The target is N-acetylmuramoyl-L-alanine amidase from Pseudomonadota.

Target sequence: MSDAVLPSPPITYAPLSYESRLARRTLRNIDMVVIHCTELPDMAMAREYGERVLYDSGTGNSGHYYIDRNGSIQQYVALERVAHHVRGHNPHTLGIELVNSGRYPHWLDSRHQQMREPYPDAQINALVTLLQWLEQQLPSVRRMAGHEALDTTQEAASDDPSRKIQRKRDPGPLFPWERIETAVRWVHAPR

Starting binder sequence: QYKFSEKLLKRMQDFAGDKDIFEEFLKKFKVKIEQSQKNNDGKYNLKTDEDAFKAMKKLMKDFFE

Predicted complex (target, then binder):
């Protein structure tokens, strides 16, 4: 029973220093929402990593929205800009990063690939509110997916090069997809 | 065989922003160098600290993308 126009959740617009160097796009180009976790210990480190210039274009890697464990939402990149958050899909997607340690700090170690931090209810409640608002704002969005489903690349482990690890495992097995699947009409694919 | 200077290691750790992050990527970097040498593919033909630093940055970029 949600015919009413939903209000925007509280969002702090906190653009990355290089936002204006990111490629432009129209909002109608966005057809998928990609769910990530930062695999970093907190919002401050997520900001620091988003700010790092890594490409010749003078830009780095980031999602569009970041949601802290308490549910506070920051926007690092305007939706009219192409953020670098998922190989092969950046121009047509928006990225939402949940602050969560994931495999931090041992992402590359074959013995430490289990993601053990749950997602707090406040964080998921904020995500649901954001997604429902985005569904109103972005009628072109049809799908949602986790980063790990869109990028199945494996790499040699740091502790034993004969072993492989997944490069991307976010948002991981503790992410409550069922809550998101019931909140919006988007198709969850690929799984 | 190229060996990392103390100055280079300090620079890499400063870029990583965290000792644990630095140590994980240093381990991966050493694995990449070893594999490149075994394969004789020239991908990690590091001659200077600047070459090594750029390669470390690329490794982090590729992982987090």
């Amino acid at each position: 029973m949600s015919d009413a126009v939903l209000p925007s959740p509280p969002i702090t617009y906190a653009p990355l220093s290089y936002e204006s160097r990111l490629a432009r796009r129209t909002l109608r180009n966005i057809d998928m929402v990609v769910i990530h976790c930062t695999e970093l210990p907190d919002m401050a480190m997520a900001r620091e990593y988003g700010e790092r210039v890594l490409y010749d274009s003078g830009t780095g890697n980031s999602g569009h929205y970041y949601i802290d464990r308490n549910g506070s939402i920051q926007q690092y990149v305007a939706l009219e800009r192409v953020a670098h958050h998922v190989r092969g899909h950046n121009p047509h997607t928006l990225g939402i990063e949940l602050v969560n340690s994931g495999r931090y700090p041992h992402w590359l170690d074959s013995r430490h690939q289990q993601m053990r931090e749950p997602y707090p209810d406040a964080q998921i409640n904020a995500l649901v509110t954001l997604l429902q608002w985005l569904e109103q704002q972005l009628p072109s969005v049809r799908r949602m997916a986790g980063h790990e489903a869109l990028d199945t690349t494996q790499e040699a482990a740091s502790d034993d090069p004969s072993r492989k690890i997944q490069r991307k495992r976010d948002p991981g097995p503790l992410f409550p997809w069922e809550r998101i699947e019931t909140a919006v009409r988007w198709v969850h694919a690929p799984r | 065989q190229y060996k990392f200077s103390e100055k280079l290691l300090k620079r890499m750790q400063d870029f990583a922003g965290d000792k644990d992050i630095f140590e994980e990527f240093l381990k991966k970097f050493k694995v990449k160098i070893e594999q490149s040498q075994k394969n004789n593919d020239g991908k990690y033909n590091l001659k200077t600290d600047e070459d090594a630093f750029k390669a470390m940055k690329k490794l982090m970029k590729d992982f987090f993308e």

Every complex described here is a computer model, and every binding outcome is a prediction rather than a measurement.

Does pairing F15W with F64Y confer improved recognition of the target? In the starting binder, F15 on helix 1 meets target R52 through side chain and backbone, while F64 on helix 3 rests against target Y49 and W107.

No, predicted recognition worsens. The mutant cannot be placed reliably, so its contacts are unknown. A bulkier ring at 15 or a hydroxyl at 64 may fit poorly, but the two cannot be judged separately.

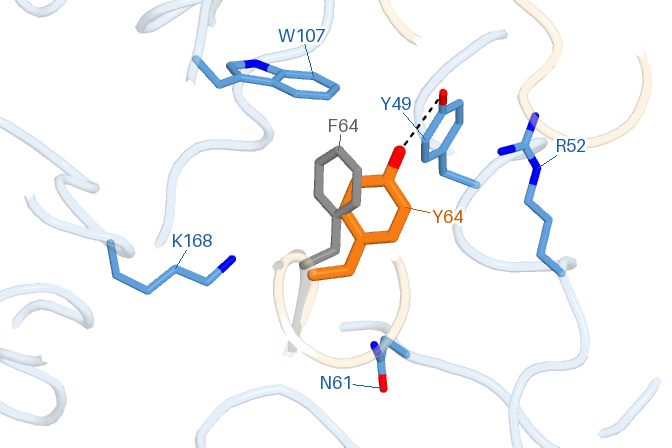
F64Y near target Y49, R52, N61 and W107, with the old side chain in gray, the new one in orange and target residues in blue. The close-ups each come from a single predicted structure, whose polar contacts are dashed; the text follows the consensus of the predictions, so the two can differ.

What happens to affinity when K28P and K57H are introduced into the binder? K28, on helix 2, lies against target L108, forms a salt bridge with E155 and hydrogen-bonds to the A156 backbone. K57, on helix 3, only grazes target V53 and L54.

Predicted affinity falls, and no dependable binding arrangement emerges. Proline lacks lysine's charge and tends to disrupt helices, making it a plausible cause, though K57H may contribute.

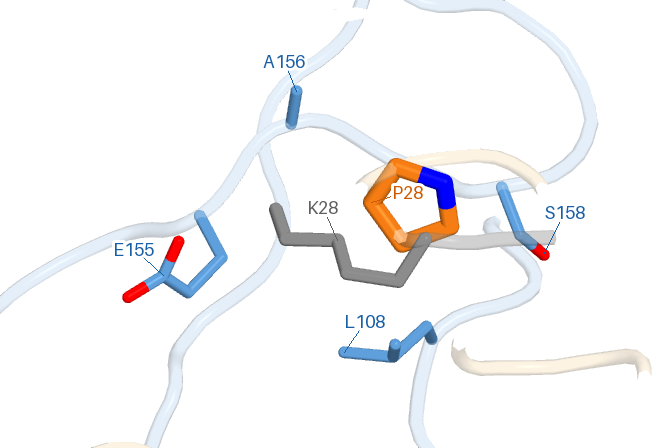
K28P with target L108, E155, A156 and S158.

Does the E24N mutant weaken or strengthen the binder's association with the target? E24, on helix 2, touches target P105 and H106, hydrogen-bonds to H106 and sits near the similarly charged D109.

It is predicted to do neither. Asparagine keeps the H106 bond and adds one to the P105 backbone, but loses the packing. Relief from repulsion may offset that loss. The starting binder remains the current lead.

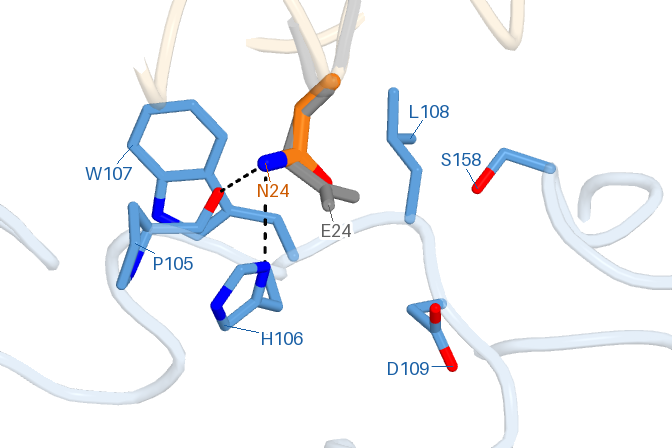
E24N beside the target stretch from P105 to D109.

Does combining F25D with E65Y improve recognition? F25, on helix 2, nestles against target W107 and L108. The binder's terminal E65 hydrogen-bonds to target Y55, touches N61, forms a salt bridge with R87 and binds R167 through its backbone.

No, predicted recognition worsens sharply, with no trustworthy placement of the binder. Putting a charge against the hydrophobic W107 and L108 is probably costly, although the change at 65 complicates that reading.

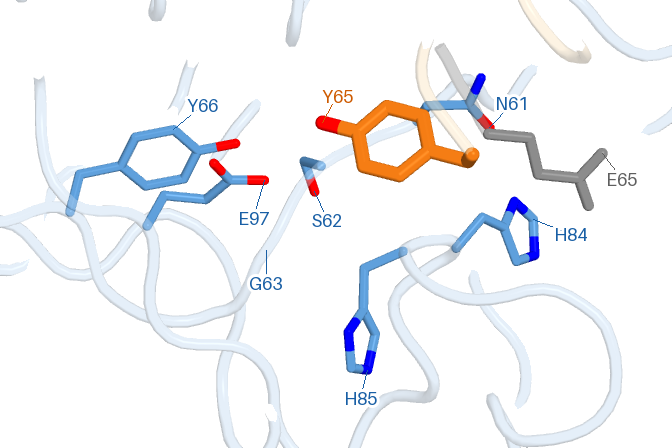
E65Y with target N61, Y66, H84, H85 and E97.

What happens to affinity with E65Y alone, replacing the glutamate that engages target Y55, N61, R87 and R167?

Predicted affinity holds steady, and the current lead stays. Tyrosine gives up the salt bridge and the Y55 bond, but spreads across target H84, H85 and V86 and hydrogen-bonds to N90, which apparently compensates. This points to F25D as the main liability in the previous mutant.

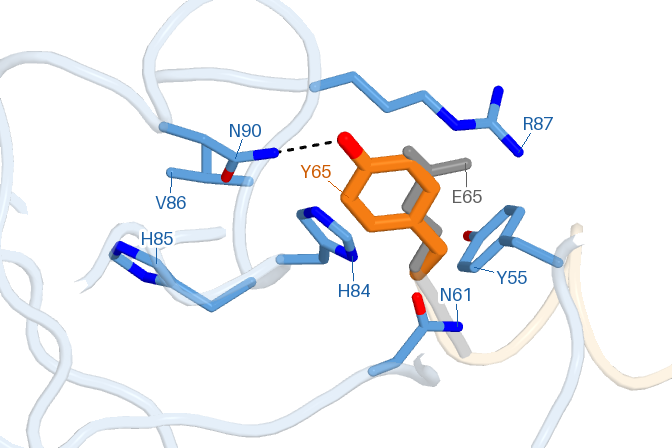
E65Y among target Y55, N61, H84, H85, V86, R87 and N90.

Does the F25H and E65D mutant weaken or strengthen the association? It replaces the binder's phenylalanine against target W107 and L108, and the glutamate reaching Y55 and R87.

It weakens the predicted association, and the model leaves the binder's position uncertain. Histidine is more polar than phenylalanine, and aspartate has less reach than glutamate, so either could be responsible.

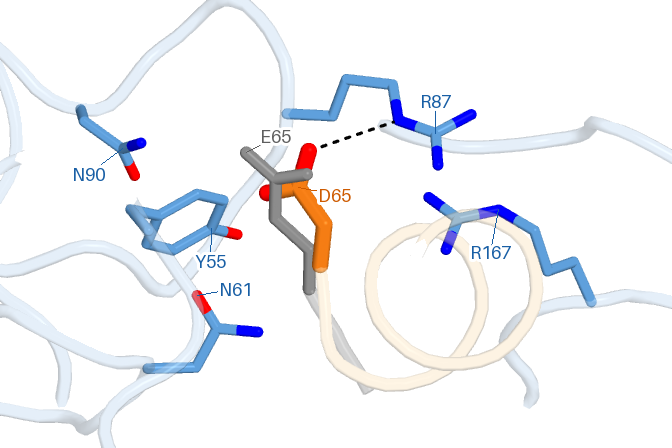
E65D with target Y55, N61, R87, N90 and R167.

Does E24R together with E65K improve recognition? Binder E24 bonds to target H106 near D109, while E65 pairs with target R87.

No, predicted recognition is much worse, and no reliable complex is found. Lysine at 65 would bring positive charge toward target R87 and R167, a possible source of repulsion, but the effect of E24R cannot be separated out.

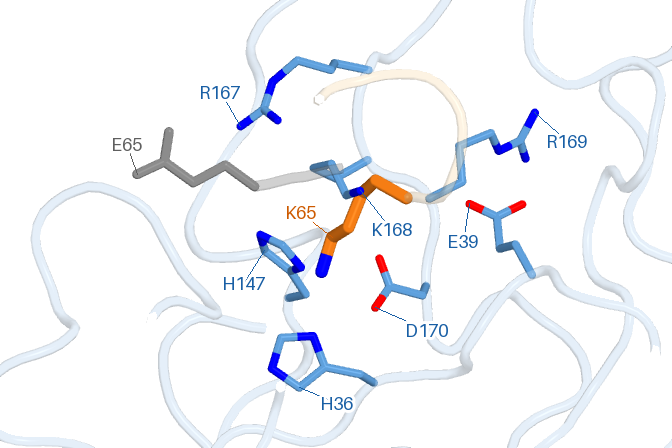
E65K, overlaid on the earlier design's pose, with target H147, R167, K168, R169 and D170.

What happens to affinity when F25H is introduced with K27R? On binder helix 2, F25 contacts target W107 and L108, and K27 just brushes S158.

Predicted affinity falls, again without a settled binding arrangement. Every mutant that makes position 25 more polar has fared worse, suggesting that it needs a hydrophobic side chain, though each also carries another mutation.

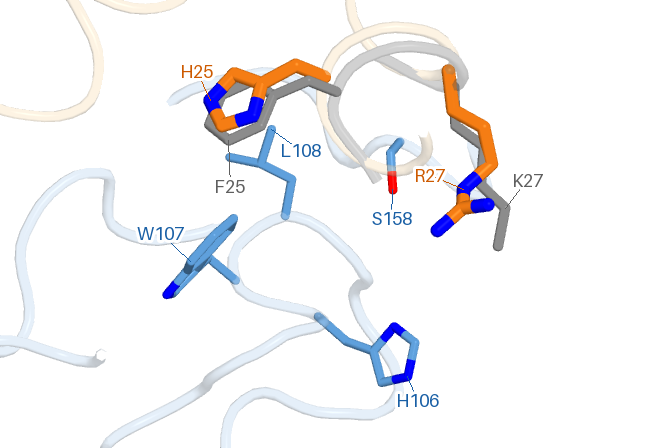
F25H and K27R with target H106, W107, L108 and S158.

Does F63V weaken or strengthen the association? F63, near the end of binder helix 3, leans on target W107, L108 and R167, and its backbone hydrogen-bonds to R167 and K168.

It strengthens the predicted association, and this mutant becomes the current lead. Valine retains W107, L108 and the K168 bond while letting go of R167. Binder E24 trades its H106 bond for bonds to the L108 and D109 backbone, and F15 gains target L54. A smaller hydrophobic group may let the helices settle more comfortably, although some contacts elsewhere are lost.

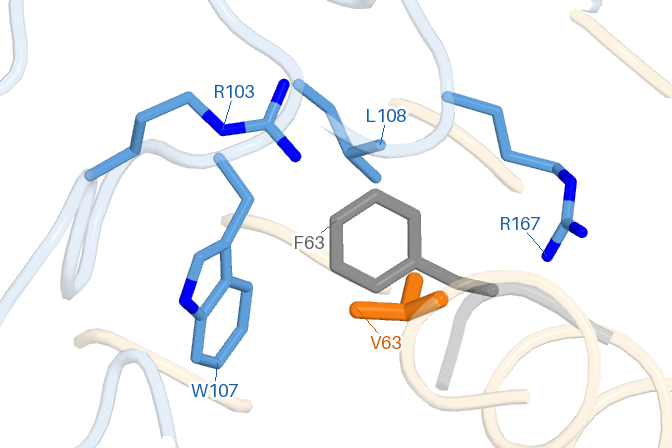
F63V with target R103, W107, L108 and R167.

Does adding K61R improve recognition? In the current lead, K61 on helix 3 lies along target L54 and Y55.

Yes, predicted recognition improves, and K61R is carried forward with F63V. Arginine preserves that packing and adds a hydrogen bond to the L54 backbone, while binder F64 gains target N61 and E65 gains H85 and V86. The long guanidinium-tipped side chain probably helps anchor this end of the helix.

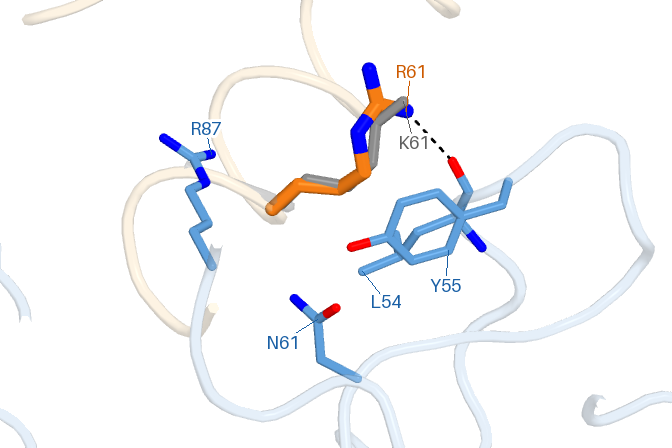
K61R with target L54, Y55, N61 and R87.

What happens to affinity when F29L and K57L are introduced? F29, on binder helix 2, has no consistent target contact, and K57 now touches target L54.

Predicted affinity rises, and both mutations join the current lead. L29 remains out of steady contact, L57 still meets L54, and binder A16 regains a backbone bond to target R52. Leucine may suit the hydrophobic L54 better than lysine does, or L29 may adjust the binder's own packing. The contacts do not settle which matters.

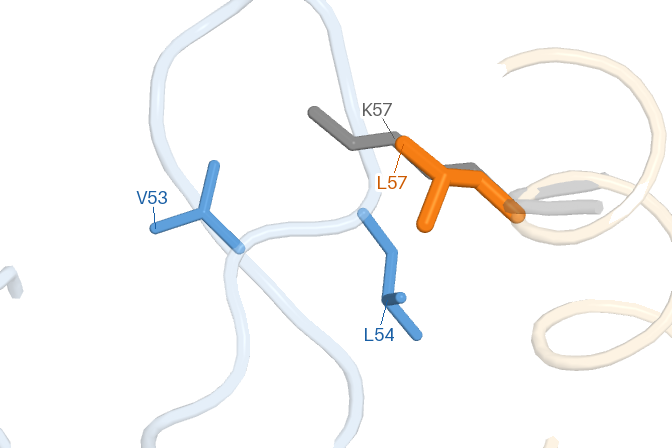
K57L beside target V53 and L54.

Does E65L weaken or strengthen the association? Binder E65 now hydrogen-bonds to target Y55 and N90, lies along H84 through R87, and keeps its R87 salt bridge and backbone bond to R167.

It weakens the predicted association. Leucine covers much the same surface and keeps the backbone bond, but makes no polar side-chain contacts. Since tyrosine was tolerated in the starting binder and reached N90, this site seems to want hydrogen bonding more than it requires a negative charge.

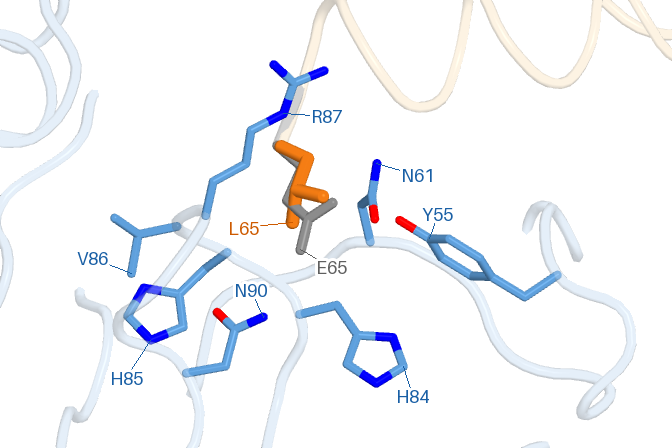
E65L among target Y55, N61, H84, H85, V86, R87 and N90.

Does R61H improve recognition? Binder R61 rests along target L54 and Y55 and bonds to the L54 backbone.

No, predicted recognition worsens greatly. Histidine hydrogen-bonds to target Y55 and R87 but loses L54, and binder E65 loses its salt bridge to R87. The shorter ring probably cannot reach L54 as lysine and arginine do, and it may compete with E65 for R87.

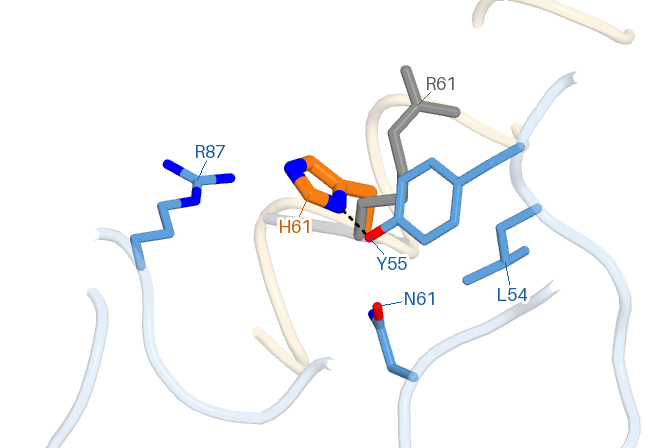
R61H with target L54, Y55, N61 and R87.

What happens to affinity when V31Y and D62V are introduced? V31, on binder helix 2, touches target S158. D62, on helix 3, forms a salt bridge with target R87, sits near the negative E155 and bonds to R167 through its backbone.

Predicted affinity falls steeply. Y31 meets target P161 instead, while V62 contacts E155 and R167 but cannot pair with R87. Binder E24 also loses its hold on L108. The missing salt bridge, the bulk at 31, or both could account for the drop.

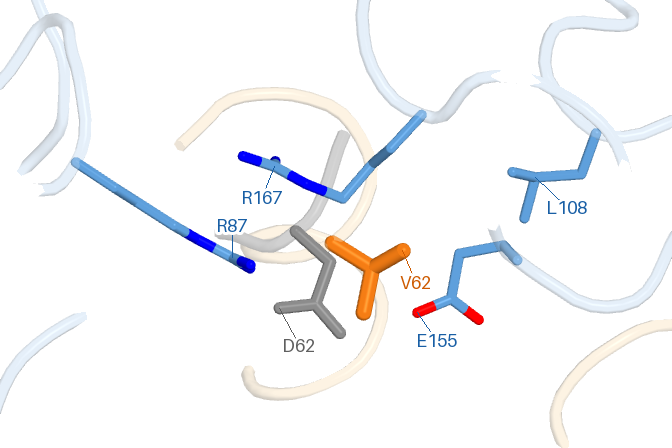
D62V with target R87, L108, E155 and R167.

Does the A16R and D62S mutant weaken or strengthen the association? A16, on binder helix 1, makes backbone hydrogen bonds to target Y49 and R52, and D62 pairs with target R87.

It weakens the predicted association considerably. R16 engages Y49 but brings positive charge close to R52, and binder I21 loses Y49. S62 hydrogen-bonds to target E155 but forfeits the salt bridge. Both mutants lacking D62 fare badly, which suggests that its charge matters, though neither isolates it.

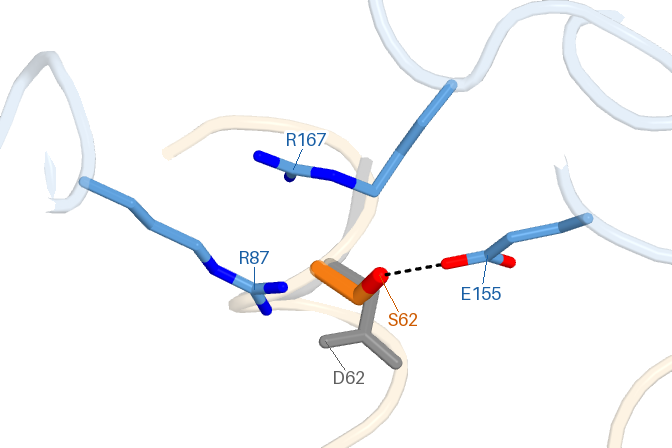
D62S with target R87, E155 and R167.

Does K28Q together with Q35L improve recognition? On binder helix 2, K28 touches target L108 and S158, forms a salt bridge with E155 and bonds to the A156 backbone. Q35 makes only glancing contact with target P161.

Yes, predicted recognition improves, and both mutations are kept. Q28 gives up the salt bridge but retains L108 and hydrogen-bonds to the backbone of A156 and S158, while L35 settles against P161. A neutral amide suits exposed backbone and leucine suits a proline ring, so either may supply the gain.

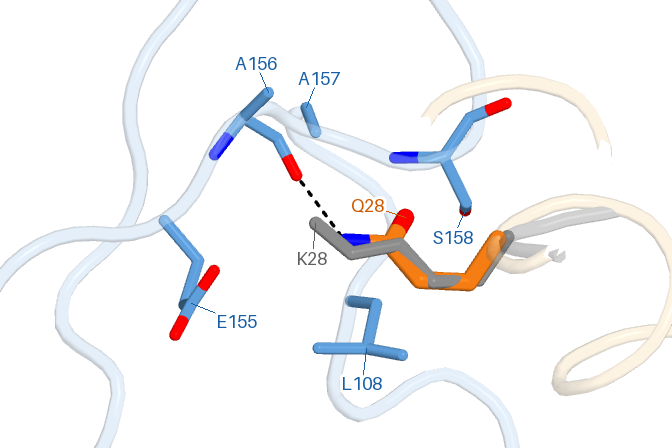
K28Q with target L108, E155, A156, A157 and S158.

The best design overall carries K28Q, F29L, Q35L, K57L, K61R and F63V. It is predicted to bind far better than the starting binder, with a confidently modeled interface.

Final binder sequence: QYKFSEKLLKRMQDFAGDKDIFEEFLKQLKVKIELSQKNNDGKYNLKTDEDAFKAMLKLMRDVFE

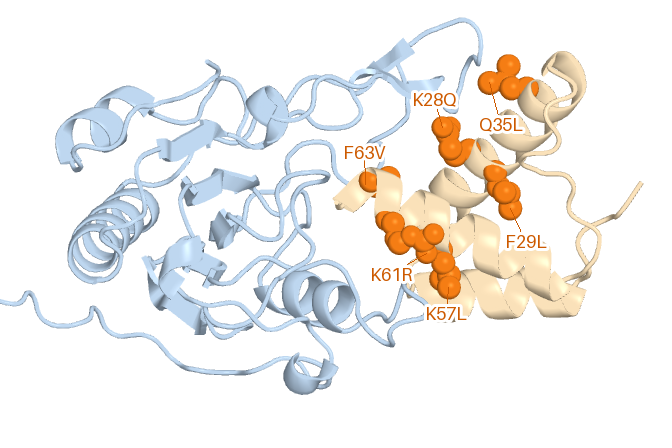
The final complex, with the target in pale blue, the binder in pale orange and the side chains that differ from the start as orange spheres.

What, then, does this target want from a binder? The predictions favor hydrophobic side chains around target Y49, W107 and L108, supplied by binder I21, F25, M60, V63 and F64, with valine preferred to phenylalanine at 63. Binder F15 and A16 hold target R52 and Y49, largely through the backbone. At the edges, the best design sets L57 against target L54 and L35 against P161, while Q28 bonds to the backbone of A156 and S158 and K32 pairs with E155. The mutations at 28, 35 and 57 were each favored only as part of a pair.

At the end of helix 3, the predictions favor a long arginine at 61 to reach target L54, aspartate at 62 facing R87, and a hydrogen-bonding side chain at 65, either glutamate or, in the starting binder, tyrosine. They disfavor histidine at 61 and leucine at 65. On the less certain evidence of paired mutations, they also argue against polar residues at 25, proline at 28, removing the charge at 62, and placing positive charge at 16 or 65 near the target's arginines.